The target is the flagellar protein FliT from Gammaproteobacteria, possibly just one domain of it: MPSRQQHWEAIVALSRRMQSLAREGQWDEVTALELQRRNDMEAFFSRQVTADEAEFIAEGIREVMDLDRETMVRCAAAREETGKQAGVVHQGRRMEAAYNGNR

The starting binder is a nanobody, numbered sequentially along its chain rather than by an antibody scheme: QVQLVETGGGLVQPGGSLRLSCAASGFTFRDRFMGWARQVPGKGLEWVSYIFDEYLIFYQDSVKGRFTISRDNAKSTVYLQMNSLKPEDTAVYYCATWGPGSISLSGASSWGQGTQVTVSS

Computed backbone of the complex, before any changes:
């Protein structure tokens, strides 16, 4: 059976796959993987985090945030090029700006 | 229905302190990442801090050492203690929550109406 750390590393790997797919412009697949990652994280965090695992979980969260920032920048650029509707861009712009302001 | 209500904003002089509170209802509070973001005048929205539990706590670099996030699961409340406040901290502060499977800032599922913090002499 996969260890809890192996389970966590598989979740983080989804973000690396999303980045790779975003670089190829495969936005439907990025969306599907985001949903998969969301479900896996929900299951993972249904159990209490312990002191022994906090370090590797925190490092993984930081990696996910960094990868998602790149993916969101690419997504916004692709949408702007195609002339996306203001409503969807408005919501994404708020969260994208928060990511960009952090580094 | 998810509800988040921020309180504790106000006007304070540089070097002062404020404590923000966010009362939450309509979801299983202890299972959610909670956090704060701020809308700085003339700039976009930026994240400030996240908390899941005593082990998973994150701060933006510009507030590390000055701000402390905490939560009280029994009261379904998250707090932001802001010390050594600077004019640059002037913003509308929003409480936010993410479902247990969504920790991306773009994936915030709900947030409050905001509370104004103004740091000025």
């Amino acid at each position: 059976m996969p260890s809890r750390q192996q389970h966590w590393e598989a979740i983080v790997a989804l973000s690396r796959r999303m980045q790779s797919l975003a670089r190829e412009g495969q936005w439907d697949e990025v969306t599907a993987l985001e949903l998969q990652r969301r479900n896996d994280m929900e299951a993972f965090f249904s159990r209490q985090v312990t002191a022994d695992e906090a370090e590797f979980i925190a490092e993984g969260i930081r990696e996910v945030m960094d990868l998602d920032r790149e993916t969101m920048v690419r997504c916004a650029a692709a949408r702007e090029e195609t002339g996306k509707q203001a409503g969807v861009v408005h919501q994404g712009r708020r969260m994208e700006a928060a990511y960009n302001g952090n580094r | 229905q998810v509800q988040l209500v921020e309180t504790g904003g106000g006007l304070v002089q540089p070097g002062g302190s404020l404590r923000l509170s966010c009362a939450a209802s309509g979801f299983t509070f202890r299972d959610r990442f909670m956090g704060w973001a701020r809308q700085v005048p003339g700039k976009g929205l930026e994240w400030v801090s996240y908390i899941f539990d005593e082990y998973l706590i994150f701060y933006q670099d510009s507030v590390k050492g000055r701000f402390t996030i905490s939560r009280d699961n029994a009261k379904s409340t998250v707090y932001l203690q802001m010390n050594s406040l600077k004019p640059e901290d002037t913003a509308v502060y929003y409480c936010a929550t993410w479902g247990p499977g969504s920790i991306s800032l773009s994936g915030a599922s709900s947030w409050g109406q905001g509370t104004q913090v103004t740091v000025s002499s």

The site is largely helical. The nanobody's CDR1 and CDR2 loops cover FliT's hydrophobic F45, I57, A58 and I61 and the loop around FliT V49, while CDR3 and the framework reach FliT M41, M65 and the C-terminal stretch. Every structure and binding effect here is inferred by computation, and none is observed. Each round mutates the template, the best nanobody so far, and is judged against it.

What happens with F33Y and L105Y? F33 in CDR1 rests on FliT F45 and I61, and L105 in CDR3 on FliT A98. The pair is predicted to be harmful. No reliable pose emerges, so one can only guess that a hydroxyl on the hydrophobic patch, or a ring at 105, fits poorly.

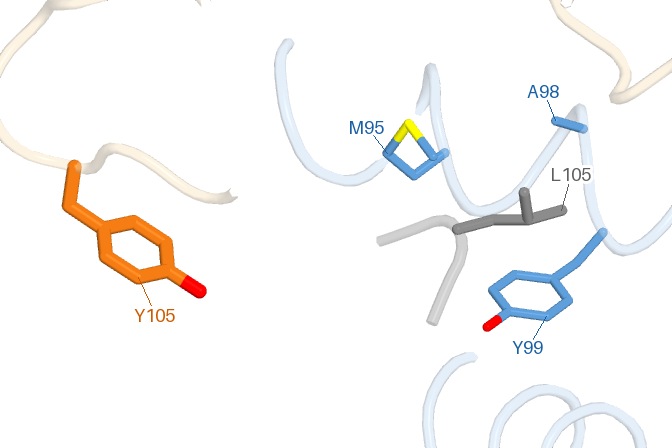
L105Y overlaid on the earlier pose near FliT M95, A98 and Y99, with the old side chain gray, the new one orange and the target blue. Each close-up shows one of several predicted models, with close polar atoms joined by dashes; some don't hold up in repeat predictions, and the text doesn't count them.

How do L56I and G101E fare? L56 in CDR2 nestles among FliT F45, I57, A58 and I61, while G101 in CDR3 grazes FliT R37, R38, M41 and E42. The prediction is harmful, and the binder has no dependable placement. Isoleucine branches nearer the backbone than leucine, which may spoil the fit.

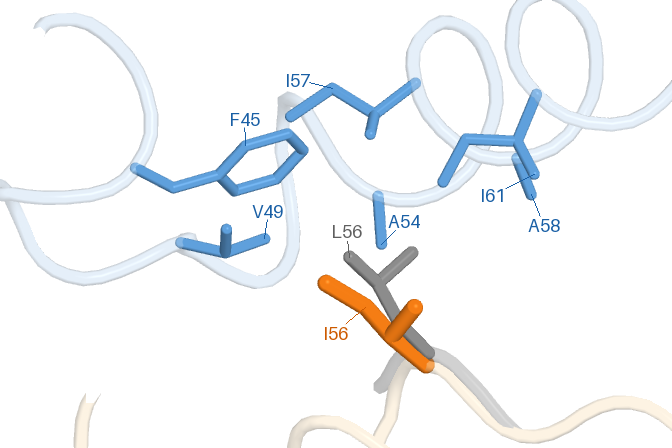
L56I overlaid on the earlier pose beside FliT F45, I57, A58 and I61.

What about S104R with L105F? In CDR3, S104 hydrogen-bonds to FliT Y99, and L105 touches FliT A98. These mutations are predicted to be harmful. Without a trustworthy pose the cause is open, though both add bulk.

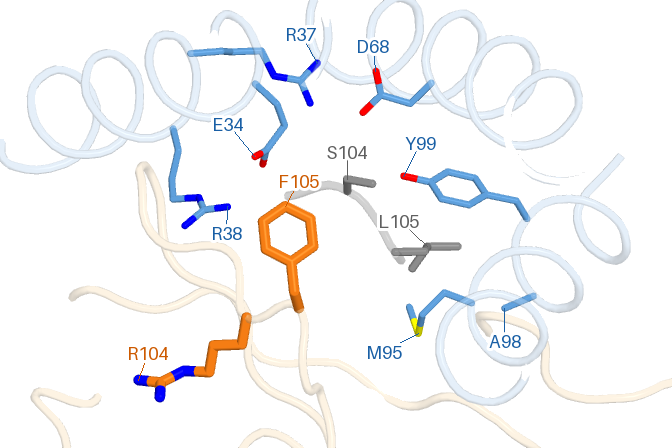
S104R and L105F overlaid on the earlier pose near FliT R38, D68, A98 and Y99.

And S104N with L105K, replacing the same contacts with FliT Y99 and A98? The predicted effect is harmful, with no settled pose. Lysine may be too long or too charged for 105, but its effect cannot be separated from the asparagine's.

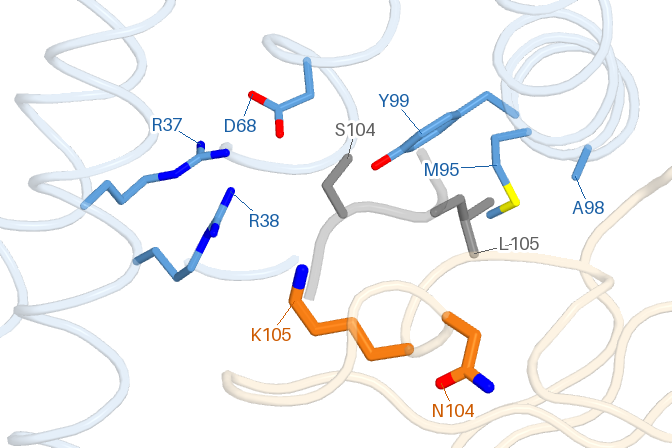
S104N and L105K overlaid on the earlier pose near FliT D68, A98 and Y99.

What do D53N and L105V do? D53 in CDR2 only brushes FliT V49, and L105 sits on FliT A98. Together they are predicted to be very helpful, and both enter the template. N53 hydrogen-bonds to FliT Q48 and the V49 backbone, and binder F52 now packs on both residues. V105 merely skims FliT M95, and binder L45 loses its backbone bond to FliT A98. An amide can donate hydrogen bonds where a carboxylate cannot, which may anchor CDR2, though the valine could also contribute.

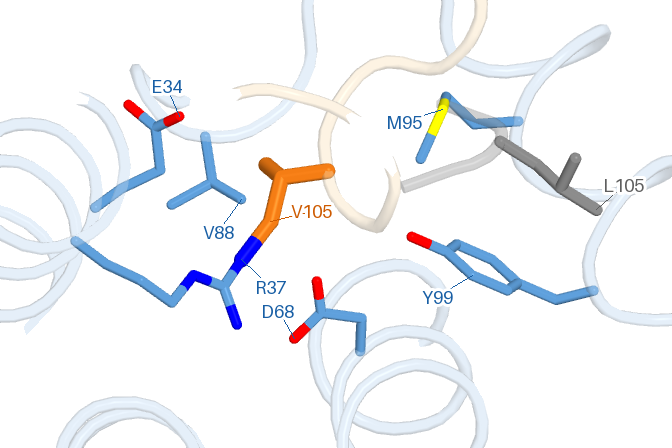
L105V near FliT M95 and Y99, with the old binder overlaid on the new pose.

Where do Y55D and V105P lead? Y55 in CDR2 lies on FliT T50 and A51, and V105 hardly meets FliT M95. This pairing is predicted to be harmful. D55 keeps the same neighbors, and P105 grazes FliT M65, M95, A98 and N102. The contacts explain little, but aspartate offers less packing surface than a ring.

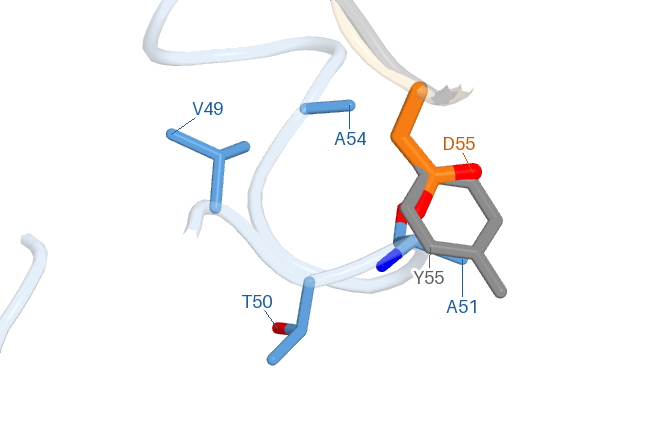
Y55D beside FliT T50 and A51.

What follows from L56F, F58L and S104I? In CDR2, L56 contacts FliT V49, I57, A58 and I61, and F58 covers FliT A58, I61 and R62. S104 now just brushes FliT D68. The trio is predicted to be severely harmful. F56 keeps its neighbors and I104 reaches FliT M41, V64 and D68, but L58 retains only FliT A58. The pose shifts, with binder F33 and I103 both leaving FliT I61. Uncovering that hydrophobic residue is a plausible cost.

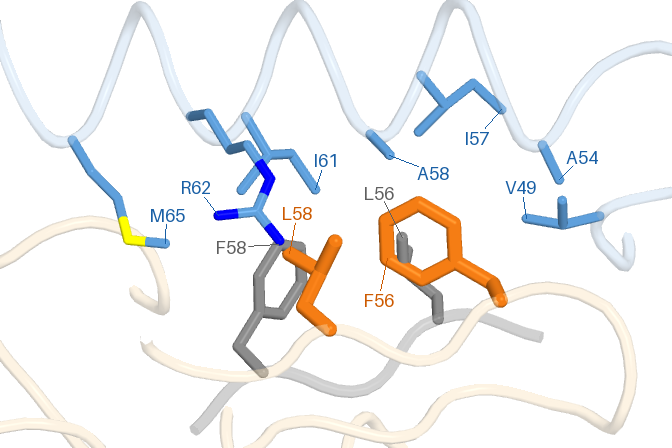
L56F and F58L among FliT V49, I57, A58, I61 and R62.

How does CDR3 take P100Y and G101Q? P100 packs against FliT E42, and G101 lightly touches FliT R38, M41 and E42. The two are predicted to be helpful and are carried forward. In a shifted pose, Y100 spreads over FliT M41, E42 and F45, while Q101 packs on FliT R38 and makes a backbone hydrogen bond with FliT R37. The larger side chains probably cover surface that was left bare.

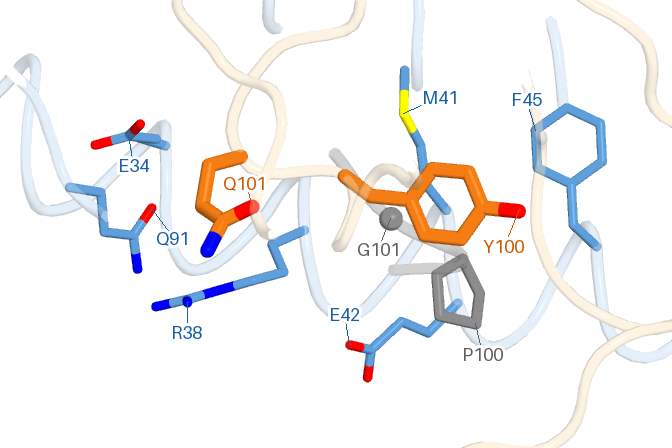
P100Y and G101Q near FliT R38, M41, E42 and F45, with the old binder overlaid on the new pose.

What comes of L56I with Y100W? L56 sits among FliT V49, I57, A58 and I61, and Y100 on FliT M41, E42 and F45. A strongly harmful effect is predicted, with no credible pose. Both rounds containing I56 end this way, which casts suspicion on it, though tryptophan may also be too large.

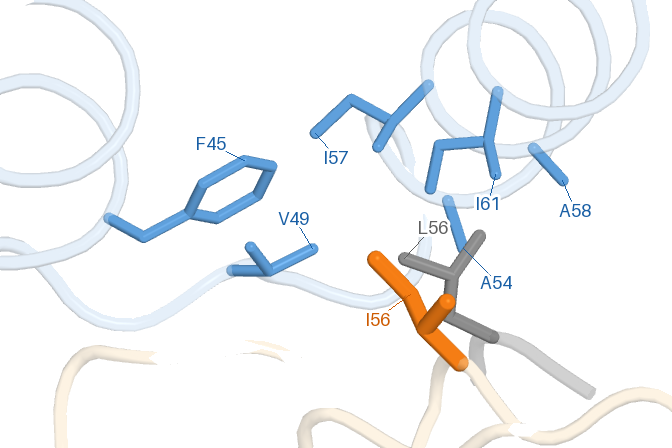
L56I among FliT V49, I57, A58 and I61.

What do D31S and S106E change? D31 in CDR1 skims FliT F45, S46 and Q48, and S106 in CDR3 has no steady partner. They are predicted to be harmless but bring no gain, so the template stands. S31 stays peripheral. As the pose moves, E106 meets FliT H90 and R93, while framework W47 leaves FliT M65, so gain and loss may cancel.

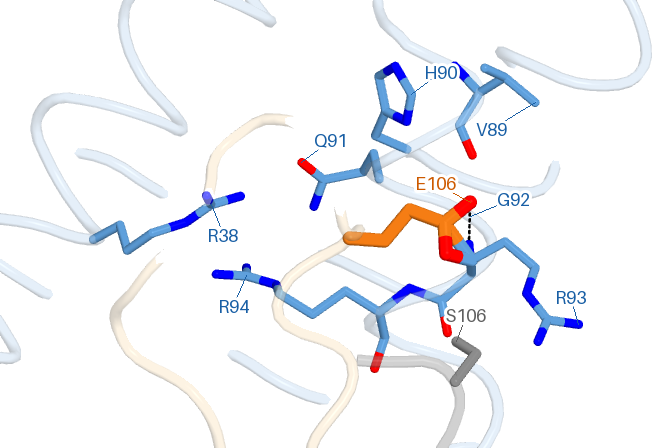
S106E near FliT H90 and R93, with the old binder overlaid on the new pose.

What is the effect of F52L and S109P? F52 in CDR2 packs against FliT F45, Q48 and V49, whereas S109 in CDR3 makes no lasting contact. The combination is predicted to be very harmful. No convincing pose remains. Leucine may not replace the ring's broad face, or proline may distort CDR3.

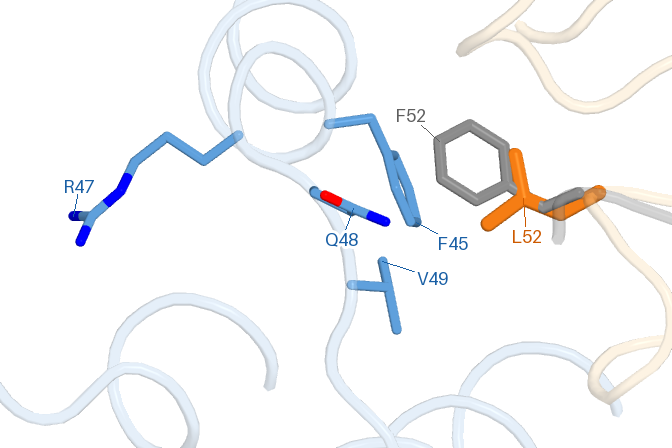
F52L beside FliT F45, Q48 and V49.

How about N53V and I103F? N53 hydrogen-bonds to FliT Q48 and V49, and I103 in CDR3 lies against FliT M41, I61 and M65. These are predicted to be highly harmful, and the placement becomes uncertain. Valine's side chain cannot hydrogen-bond, and phenylalanine may crowd the helix face.

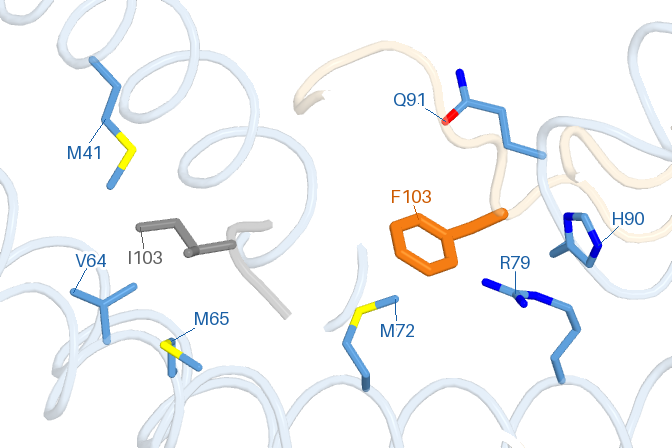
I103F overlaid on the earlier pose near FliT M41, V64 and M65.

What results from N53D, F58I and S109V? N53 bonds to FliT Q48 and V49, F58 rests on FliT A58 and I61, and S109 has no regular partner. The set is predicted to be harmful. D53 keeps the bond to the FliT V49 backbone, but it and binder R30 and F52 all lose FliT Q48. I58 keeps its neighbors and adds FliT R62, V109 stays free, and V105 picks up FliT Y99. The weakened hold on FliT Q48 is the likeliest cause.

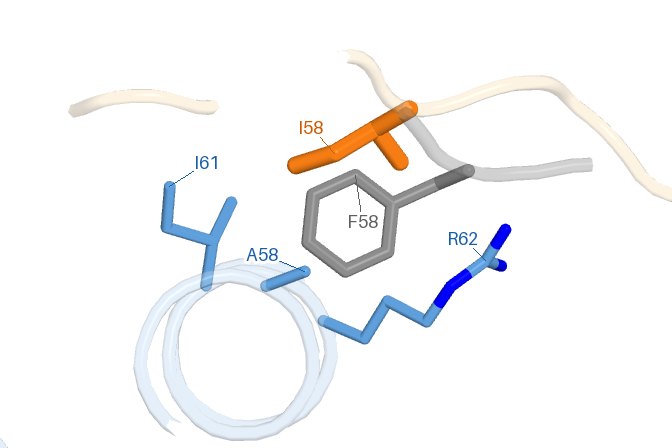
F58I beside FliT A58, I61 and R62.

How do F52N and S109R compare with the template? F52 covers FliT F45, Q48 and V49, and S109 makes no steady contact. The prediction is markedly harmful, with no reliable pose. As with leucine, losing the ring at 52 may be the trouble, though 109 changes in both rounds.

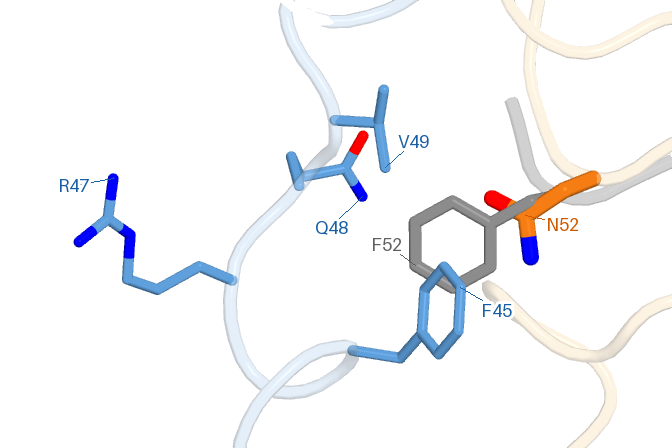
F52N beside FliT F45, Q48 and V49.

What do Y50R, Y55L and G99A bring? In CDR2, Y50 touches FliT M65 and Y55 touches FliT T50 and A51, while G99 in CDR3 grazes FliT R38. The three are predicted to be very harmful. No firm pose shows why, but two packing rings are gone and a charge replaces one beside methionine.

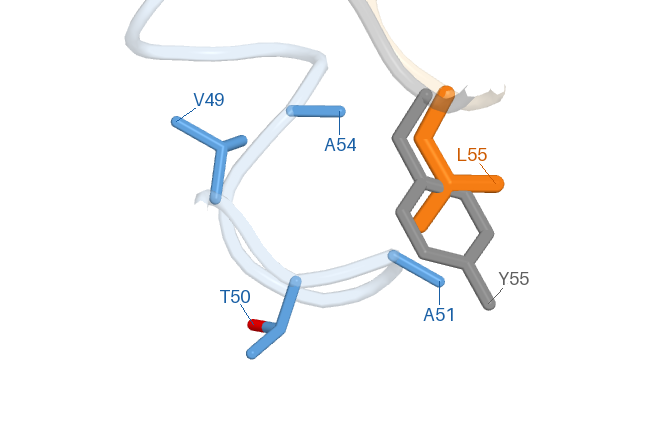
Y55L overlaid on the earlier pose beside FliT T50, A51 and A54.

What happens with Q101P, S104N and S106E in CDR3? Q101 engages FliT R37 and R38, S104 brushes FliT D68 and M72, and S106 has no steady partner. This set is predicted to be helpful and joins the template. The pose shifts, P101 settles on FliT I61 and M65, N104 meets FliT M72, and E106 grazes FliT N102. Binder I103 gains FliT D68 and R69, although binder F33 leaves FliT I61. Proline may shape the loop to follow this helix. N104 and E106 each appeared earlier without a gain, but with different partners, so the credit stays shared.

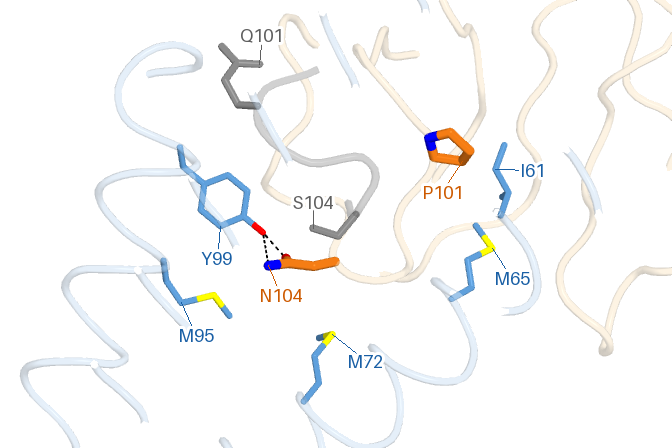
Q101P and S104N near FliT I61, M65 and M72, with the old binder overlaid on the new pose.

How do Y100R and E106F turn out? Y100 packs on FliT R38, M41 and F45, and E106 scarcely reaches FliT N102. They are predicted to be strongly harmful. In the altered pose, R100 only skims FliT E42, binder L56 leaves FliT V49, and binder I103 leaves FliT R69. F106 finds FliT M72 and binder F33 regains FliT I61, apparently too little to offset losing the tyrosine's packing.

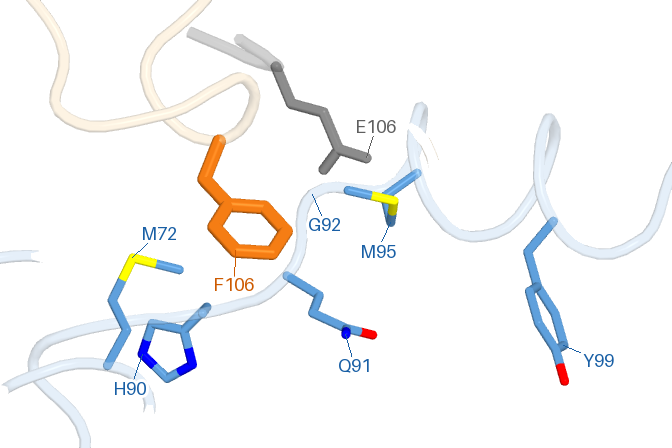
E106F near FliT M72, M95 and Y99.

The best design overall, from round 16, carries D53N, L105V, P100Y, G101P, S104N and S106E: QVQLVETGGGLVQPGGSLRLSCAASGFTFRDRFMGWARQVPGKGLEWVSYIFNEYLIFYQDSVKGRFTISRDNAKSTVYLQMNSLKPEDTAVYYCATWGYPSINVEGASSWGQGTQVTVSS

It is predicted to bind far better than the start, with moderate confidence in the modelled interface.

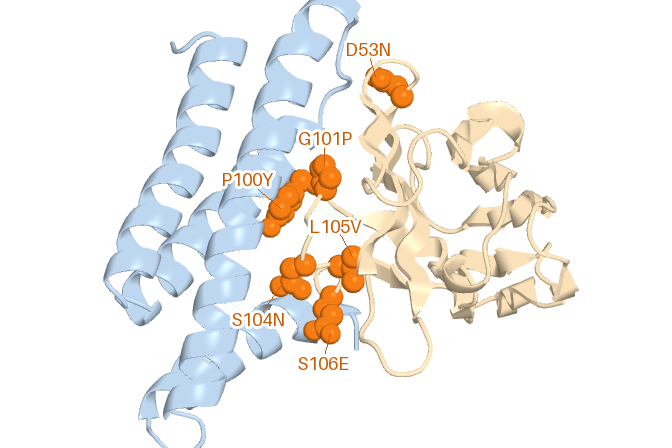
The final complex, with FliT pale blue, the nanobody pale orange and side chains that differ from the start as orange spheres.

The predictions favor a binder that covers FliT's hydrophobic helix faces and hydrogen-bonds to the adjoining loop. At that loop, they favor an amide at binder 53 for FliT Q48 and V49, beside the rings of binder F52 and Y55. Over FliT F45, I57, A58 and I61, they favor keeping binder F33, L56 and F58, with binder W47 and Y50 on FliT M65. In CDR3, they favor tyrosine at 100 against FliT M41 and F45, and compact P101, I103 and N104 along the helix from FliT I61 to M72.

They disfavor removing the CDR2 rings, changing leucine 56, replacing tyrosine 100 with tryptophan or arginine, and putting a ring or lysine at 105. Since every round combines mutations, each single-position preference remains an inference.